# A Nanobody Against a DNA Polymerase Beta Domain-Containing Protein

Target, a DNA polymerase beta domain-containing protein from Nitrospirota: MLKRKPSSLLEVIGVLREHKDTLVNKFGVTDIAVFGSYVRNEQKKRSDIDILVELKQEYETFNNYMELVFFLEKKMRGKVDVVMKEGIRKELRSIILQEAVPV
Starting nanobody: QVQLVESGGGLVQAGGSLRLSCAASESLFSFRAVGWFRQAPGPEREFVATIVIRPDLAYYRNSVKGRFTISRDNAKNTVYLQMNNMKPEDTAVYYCAALGDSPDDPESQFQYWGQGTQVTVSS

Predicted structure:
């Protein structure tokens, strides 16, 4: 069990892998990746952890999304920004998809 | 004290459009999400649309997808609901709500609520 907020990409990936069965079975995650400052090694103590997801269609509800966010924040001991792949703003799409590291 | 003030409700003919506004008394960035709920006659208040403030992500009730658009103006601390192609079943009191600090239970996590605005769609 992680005792503090991850400080590196490898630690973030480790937490996600540890809980992958829950992410898939409870929250309907079909694809998950890390992007943003942790991937670019630019993160600071207060940086959010940026996570890109795809969900099964029947799991694309606001309640499931917020439960997923809160679950990840508990496991990461910090703020997590969960972005739906189809919800990426057009201006950022190529940047985010090019840098994303699959888990 | 956080205050949310809805405006823009009223009477509209089926197929028409209406835009609701929700003005917040503080920066939208102090919230995790701001959204719209509605209550027709009956016990349950139903989700309509919400915008997650970071990372700026919108969710919609399936029955309004393609007809309603949620948006925001950060400078005015205001969230909008553009309602197009309205149907009689959209008739309800619409409430603006905001998710603030602590998430203990997803279904009860919205802490701040406006007083509501009536929207009526006539045939």

Residues are numbered sequentially along each chain shown. The structures here are models, and every effect on binding is a computed prediction, not a laboratory measurement.

The site on the target centres on a helix carrying F62, Y65, M66, E67, F70 and E73. Beside it lie a strand, V80 to M84, and loop residues including T61 and K79. The surface is largely greasy, with charges at its edges. In the starting nanobody, CDR1 places R32 by the target's F70 and E73, CDR2 places Y59 on T61, F62 and Y65, and CDR3 places F110 on F62. The start is the first current lead.

## CDR2, between the helix and the strand

Step 1. If P55N were the only difference from the current lead, would predicted binding remain the same?

Result: No, it is predicted to increase. The binder's P55, in CDR2, packs on the target's V83. N55 instead hydrogen-bonds to the target's Y65 and D81 and to the backbone of V82, and the neighbouring R54 now packs on D81. A polar side chain probably suits this strand edge better because it can hydrogen-bond where proline's cannot. N55 is carried forward.

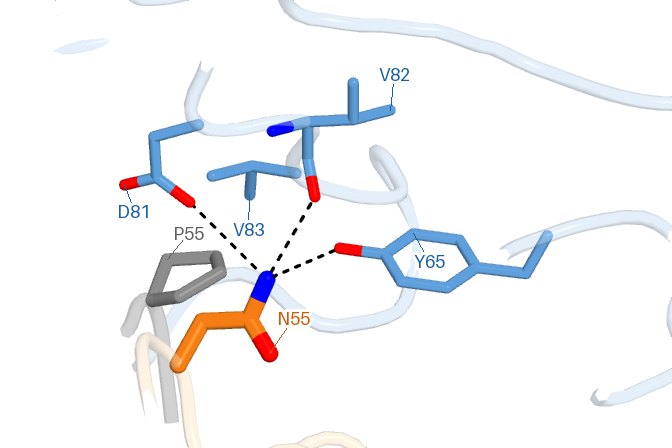
Close-up of P55N, with the old side chain in gray, the new one in orange and the target's Y65, D81, V82 and V83 in blue. In every panel, a dashed line is a polar contact in that particular model; the text goes by what most predictions agree on, which may be fewer bonds.

Step 2. Up, down or flat: predicted binding after the substitutions R32I, Y59K and S108A together?

Result: Down, by a large margin. In the lead, R32 packs on the target's F70 and forms a salt bridge with E73, Y59 packs on T61, F62 and Y65, and S108 in CDR3 makes only light contact with the helix. The model finds no reliable placement for the variant. Isoleucine cannot keep the charge pairing, and lysine gives up an aromatic ring, so either could plausibly contribute. The lead stands.

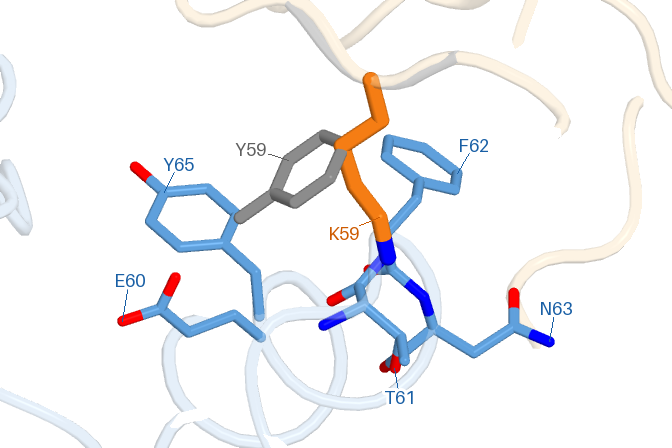
Close-up of Y59K, laid onto the earlier design's pose, near the target's E60, T61, F62, N63 and Y65.

Step 3. I'm deciding whether to order the Y59N variant of this binder. Is it predicted to bind the target better or worse than the current lead?

Result: Worse; predicted binding drops sharply. This substitution stands alone, so the loss belongs to position 59. Y59 lies across the target's T61, F62 and Y65, while the model with N59 has no dependable pose. The likely reason is that asparagine is smaller and polar, a poor replacement for an aromatic ring on a greasy patch. Y59 stays.

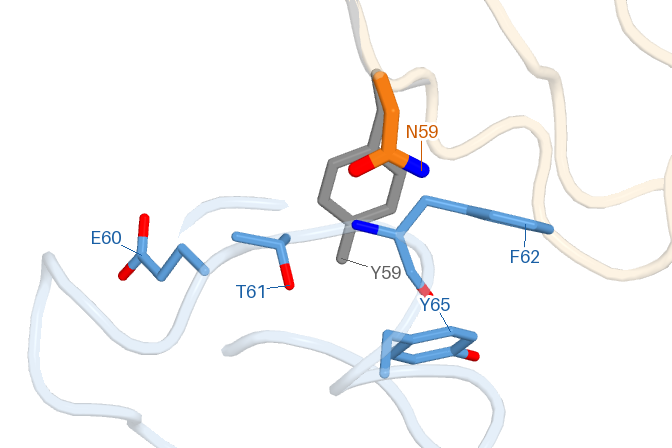
Close-up of Y59N, laid onto the earlier design's pose, near the target's E60, T61, F62 and Y65.

Step 4. Are N55A, Y59S and S108N, made together, likely to make the binder stickier toward the target?

Result: No, it is predicted to be far less sticky. A55 has no side-chain group to replace N55's hydrogen bonds to the target's Y65, D81 and V82 backbone, and S59 lacks the ring that covers F62 and Y65. Again no trustworthy pose emerges. Either loss may matter, and the trial cannot divide the blame. The lead is unchanged.

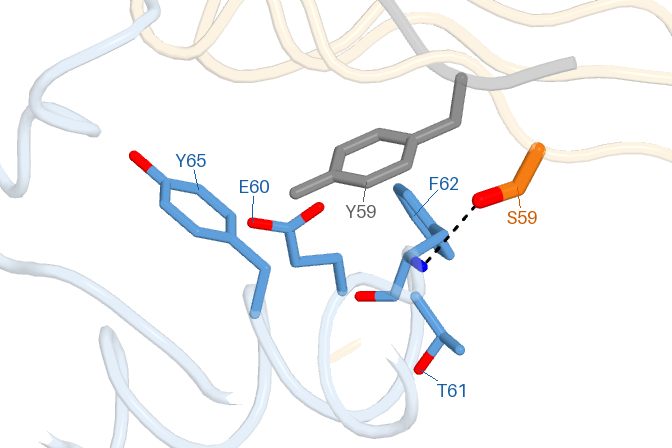
Close-up of Y59S near the target's E60, T61, F62 and Y65.

## CDR3, over M66 and F70

Step 5. Evaluate S102D, P106G and S108A together: predicted to be a better binder, a worse binder, or equivalent?

Result: Better binder, by prediction. All three sit in CDR3. S108 only grazes the helix, whereas A108 packs on the target's M66; D102 now packs on F70, though its charge sits near the like-charged E73; G106 makes slight contact. Elsewhere, D101 loses a salt bridge with the target's K79. A small nonpolar residue beside M66 may help, but the three changes are not separated. All three carry forward.

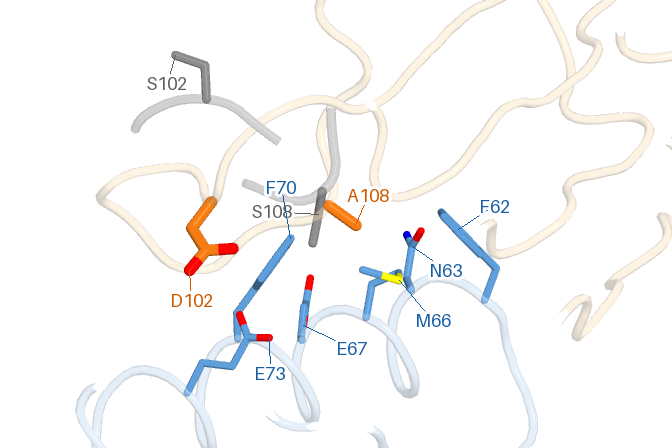
Close-up of S108A and S102D near the target's F62, N63, M66, E67, F70 and E73.

Step 6. If A108E were the only difference from the current lead, would predicted binding remain the same?

Result: No, it is predicted to decrease. A108 rests on the target's M66; E108 packs on E67 instead, and the binder's V52 and D102 lose their contacts with M66 and F70. Placing one acid against another is probably unfavorable. A108 remains.

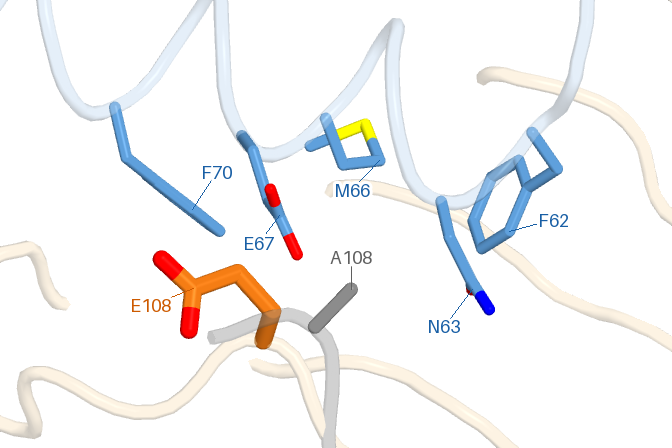
Close-up of A108E near the target's F62, N63, M66, E67 and F70.

Step 7. Up, down or flat: predicted binding after R32Y, D102F and F110W together?

Result: Down, and steeply. Y32 packs on the target's M66 but gives up R32's salt bridge with E73. F102 spreads over M66, V69 and F70, and W110 stays on F62, as F110 did. The added aromatic contact does not rescue the design; the lost charge pairing is one possible reason among three changes. The lead holds.

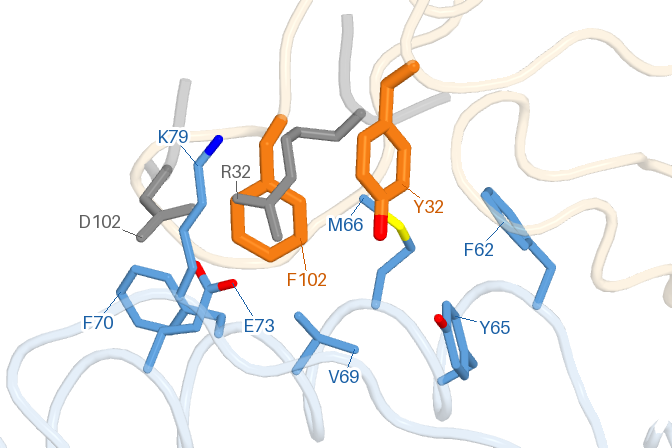
Close-up of R32Y and D102F near the target's F62, Y65, M66, V69, F70, E73 and K79.

## All three loops, around F62, M66 and F70

Step 8. I'm deciding whether to order the variant with A33S, V52S and A108G. Is it predicted to bind better or worse than the current lead?

Result: Worse; predicted binding falls a long way. A33 in CDR1 packs on the target's F62, V52 in CDR2 on F62, Y65 and M66, and A108 on M66. Each substitution trims nonpolar surface or adds polarity at a greasy site, which may explain why the model no longer settles on a pose. Their separate effects are unknown, and none is kept.

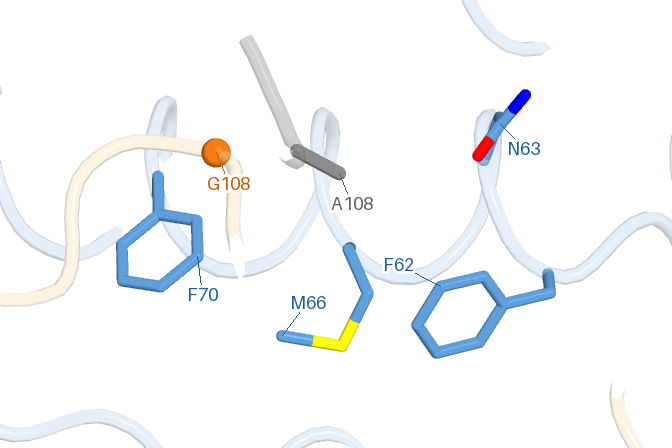
Close-up of A108G near the target's F62, N63, M66 and F70.

Step 9. Are N55P, L99R and A108E together likely to make the binder stickier toward the target?

Result: No, much less sticky, by prediction. P55 packs on the target's V82 and V83 but loses N55's hydrogen bonds. R99 still packs on F70, as L99 did, while E108 no longer has a steady contact. D101 regains its salt bridge with K79, without rescuing the prediction. The lost hydrogen bonds may contribute, but the drop is shared. The lead continues.

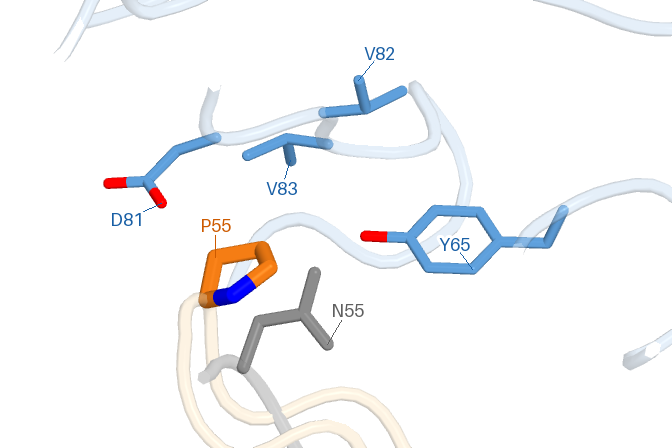
Close-up of N55P near the target's Y65, D81, V82 and V83.

Step 10. Evaluate V52R, D102F and G106N together: predicted to be a better binder, a worse binder, or equivalent?

Result: Worse binder, with a large predicted loss. V52 nestles among the target's F62, Y65 and M66, D102 packs on F70, and G106 touches the helix only lightly. The variant yields no pose worth reading in detail. A long, charged arginine in V52's greasy surroundings is a plausible problem, though not an isolated one. V52, D102 and G106 stay.

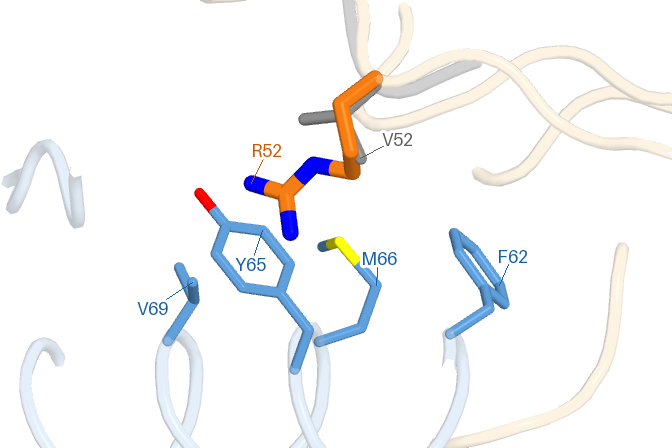
Close-up of V52R, laid onto the earlier design's pose, near the target's F62, Y65, M66 and V69.

Step 11. If A33G, D102M and F110N were the only differences from the current lead, would predicted binding remain the same?

Result: No, it is predicted to decrease greatly. A33 and F110 both pack on the target's F62, and D102 packs on F70. G33 and N110 offer less nonpolar surface to F62, a likely weakness, and the pose is again uncertain. The trial does not show which change costs most. The lead is retained.

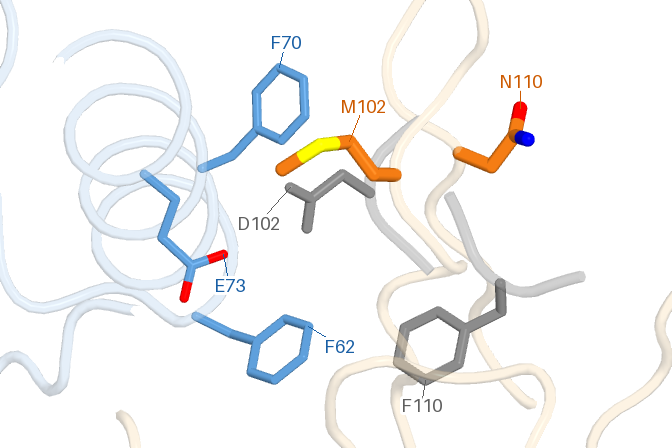
Close-up of D102M and F110N near the target's F62, F70 and E73.

Step 12. Up, down or flat: predicted binding after R32Q, L99I and P103L together?

Result: Down, far below the lead. Q32 packs on the target's M66 and F70 but, being uncharged, cannot keep R32's salt bridge with E73. The binder's R54 picks up that salt bridge instead. I99 packs on F62 where L99 packed on F70, and L103 stays on F70 like P103. The contacts do not fully explain so large a fall. Nothing is carried forward.

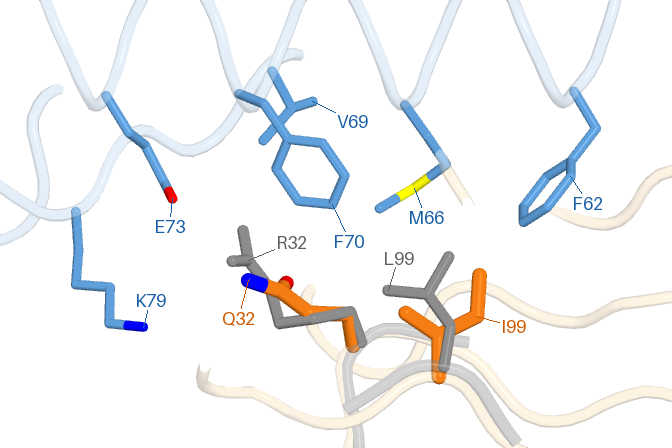
Close-up of R32Q and L99I near the target's F62, M66, V69, F70, E73 and K79.

## CDR2 and its neighbours, along F62 and Y65

Step 13. I'm deciding whether to order the T50W variant. Is it predicted to bind better or worse than the current lead?

Result: Worse; predicted binding drops heavily, and this single substitution accounts for it. T50 packs on the target's F62, and W50 reaches both F62 and Y65. Yet V52 loses F62 and M66, and N55 loses its hydrogen bond to Y65. Tryptophan's bulk probably disturbs its neighbours more than its own contacts repay. T50 stays.

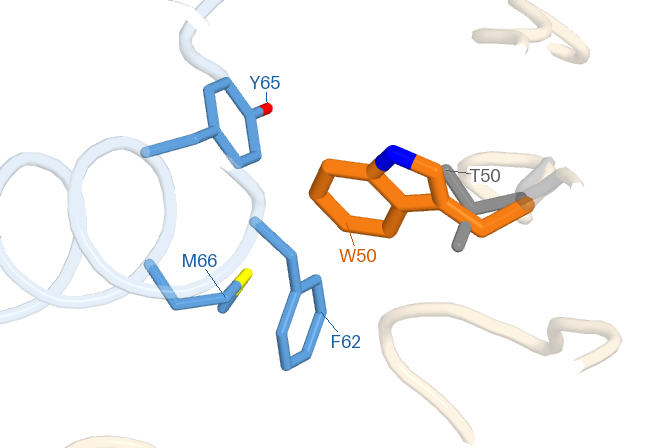
Close-up of T50W, with the old binder laid onto the new pose, near the target's F62, Y65 and M66.

Step 14. Are L57I, A58T and Y59F together likely to make the binder stickier toward the target?

Result: Yes, predicted to be stickier. F59 keeps the aromatic contact with the target's T61, F62 and Y65 and also packs on E60 and M84. I57 still packs on Y65, as L57 did, and T58, like A58, has no steady contact. Phenylalanine, less polar than tyrosine, may suit this patch, but the gain belongs to the group. All three carry forward.

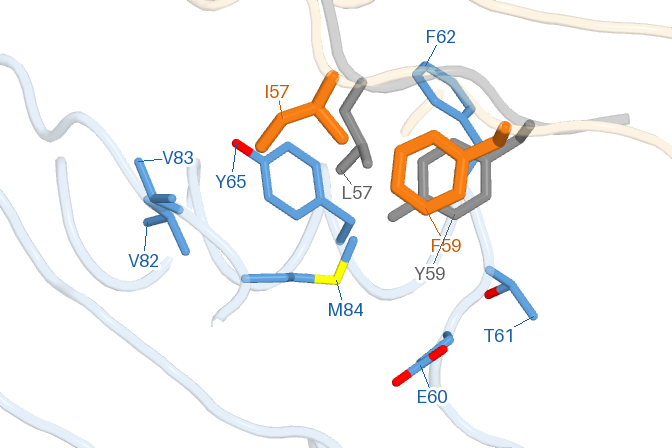
Close-up of Y59F and L57I near the target's E60, T61, F62, Y65, V82, V83 and M84.

Step 15. Evaluate R32K, F59W and G106D together: predicted to be a better binder, a worse binder, or equivalent?

Result: Worse binder, by prediction. K32 preserves the positive charge and the salt bridge with the target's E73. W59 keeps most of F59's contacts but loses M84, D106 still makes only slight contact, and A108's backbone loses its hydrogen bond to E67. The larger ring may fit less well, but the cause is not isolated. The lead remains.

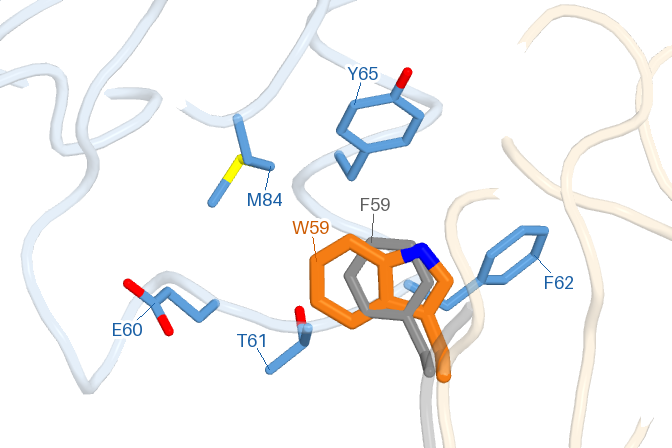
Close-up of F59W near the target's E60, T61, F62, Y65 and M84.

Step 16. If T50L, I57V and A108N were the only differences from the current lead, would predicted binding remain the same?

Result: No, it is predicted to decrease substantially. L50 still packs on the target's F62 and V57 on Y65. The clearest change is at 108: A108 packs on N63 and M66 and its backbone hydrogen-bonds to E67, while N108 only brushes N63. Asparagine's polarity may suit M66 poorly, though the other two changes could contribute. The lead from step 14 is therefore the overall best, predicted to bind far better than the start.

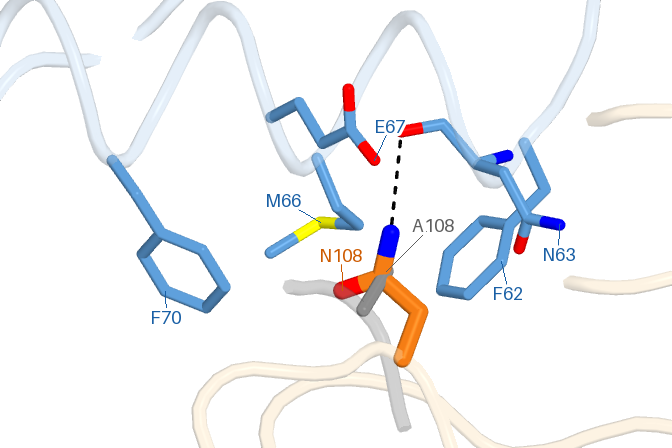
Close-up of A108N near the target's F62, N63, M66, E67 and F70.

Final design: QVQLVESGGGLVQAGGSLRLSCAASESLFSFRAVGWFRQAPGPEREFVATIVIRNDITFYRNSVKGRFTISRDNAKNTVYLQMNNMKPEDTAVYYCAALGDDPDDGEAQFQYWGQGTQVTVSS

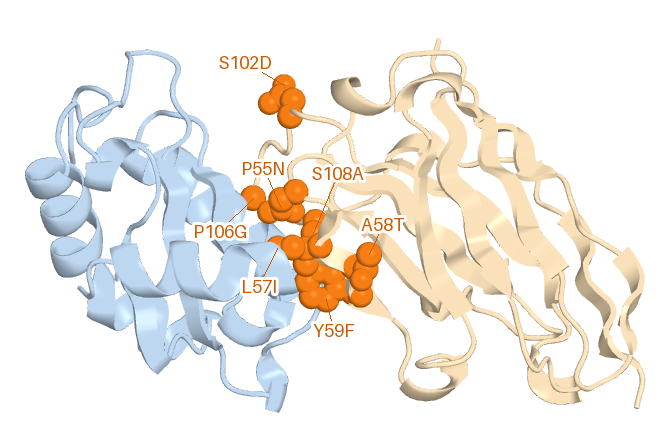
The whole final complex, with the target in pale blue, the binder in pale orange and the side chains that differ from the start as orange spheres.

## What this target wants from a binder

The predictions favor an aromatic residue at binder position 59, over the target's F62 and Y65. Asparagine alone is costly there, lysine and serine appear only in failing groups, and phenylalanine belongs to an improved one; tryptophan's group falls back. Position 55 favors asparagine, which can hydrogen-bond at the strand edge, over proline.

Near F62 and M66, the predictions favor compact residues: A33, T50, V52 and A108. Tryptophan at 50 and glutamate at 108 each hurt alone; the evidence at 33 and 52 comes only from groups. F110 on F62 and L99 nearby also look worth keeping, with the same caution.

At position 32, arginine pairs with the target's E73. Every replacement tried came in a losing group, including lysine, which keeps the charge. The sensible course is to avoid acids beside E67, excess bulk at 50, and polar replacements where the binder meets the greasy helix.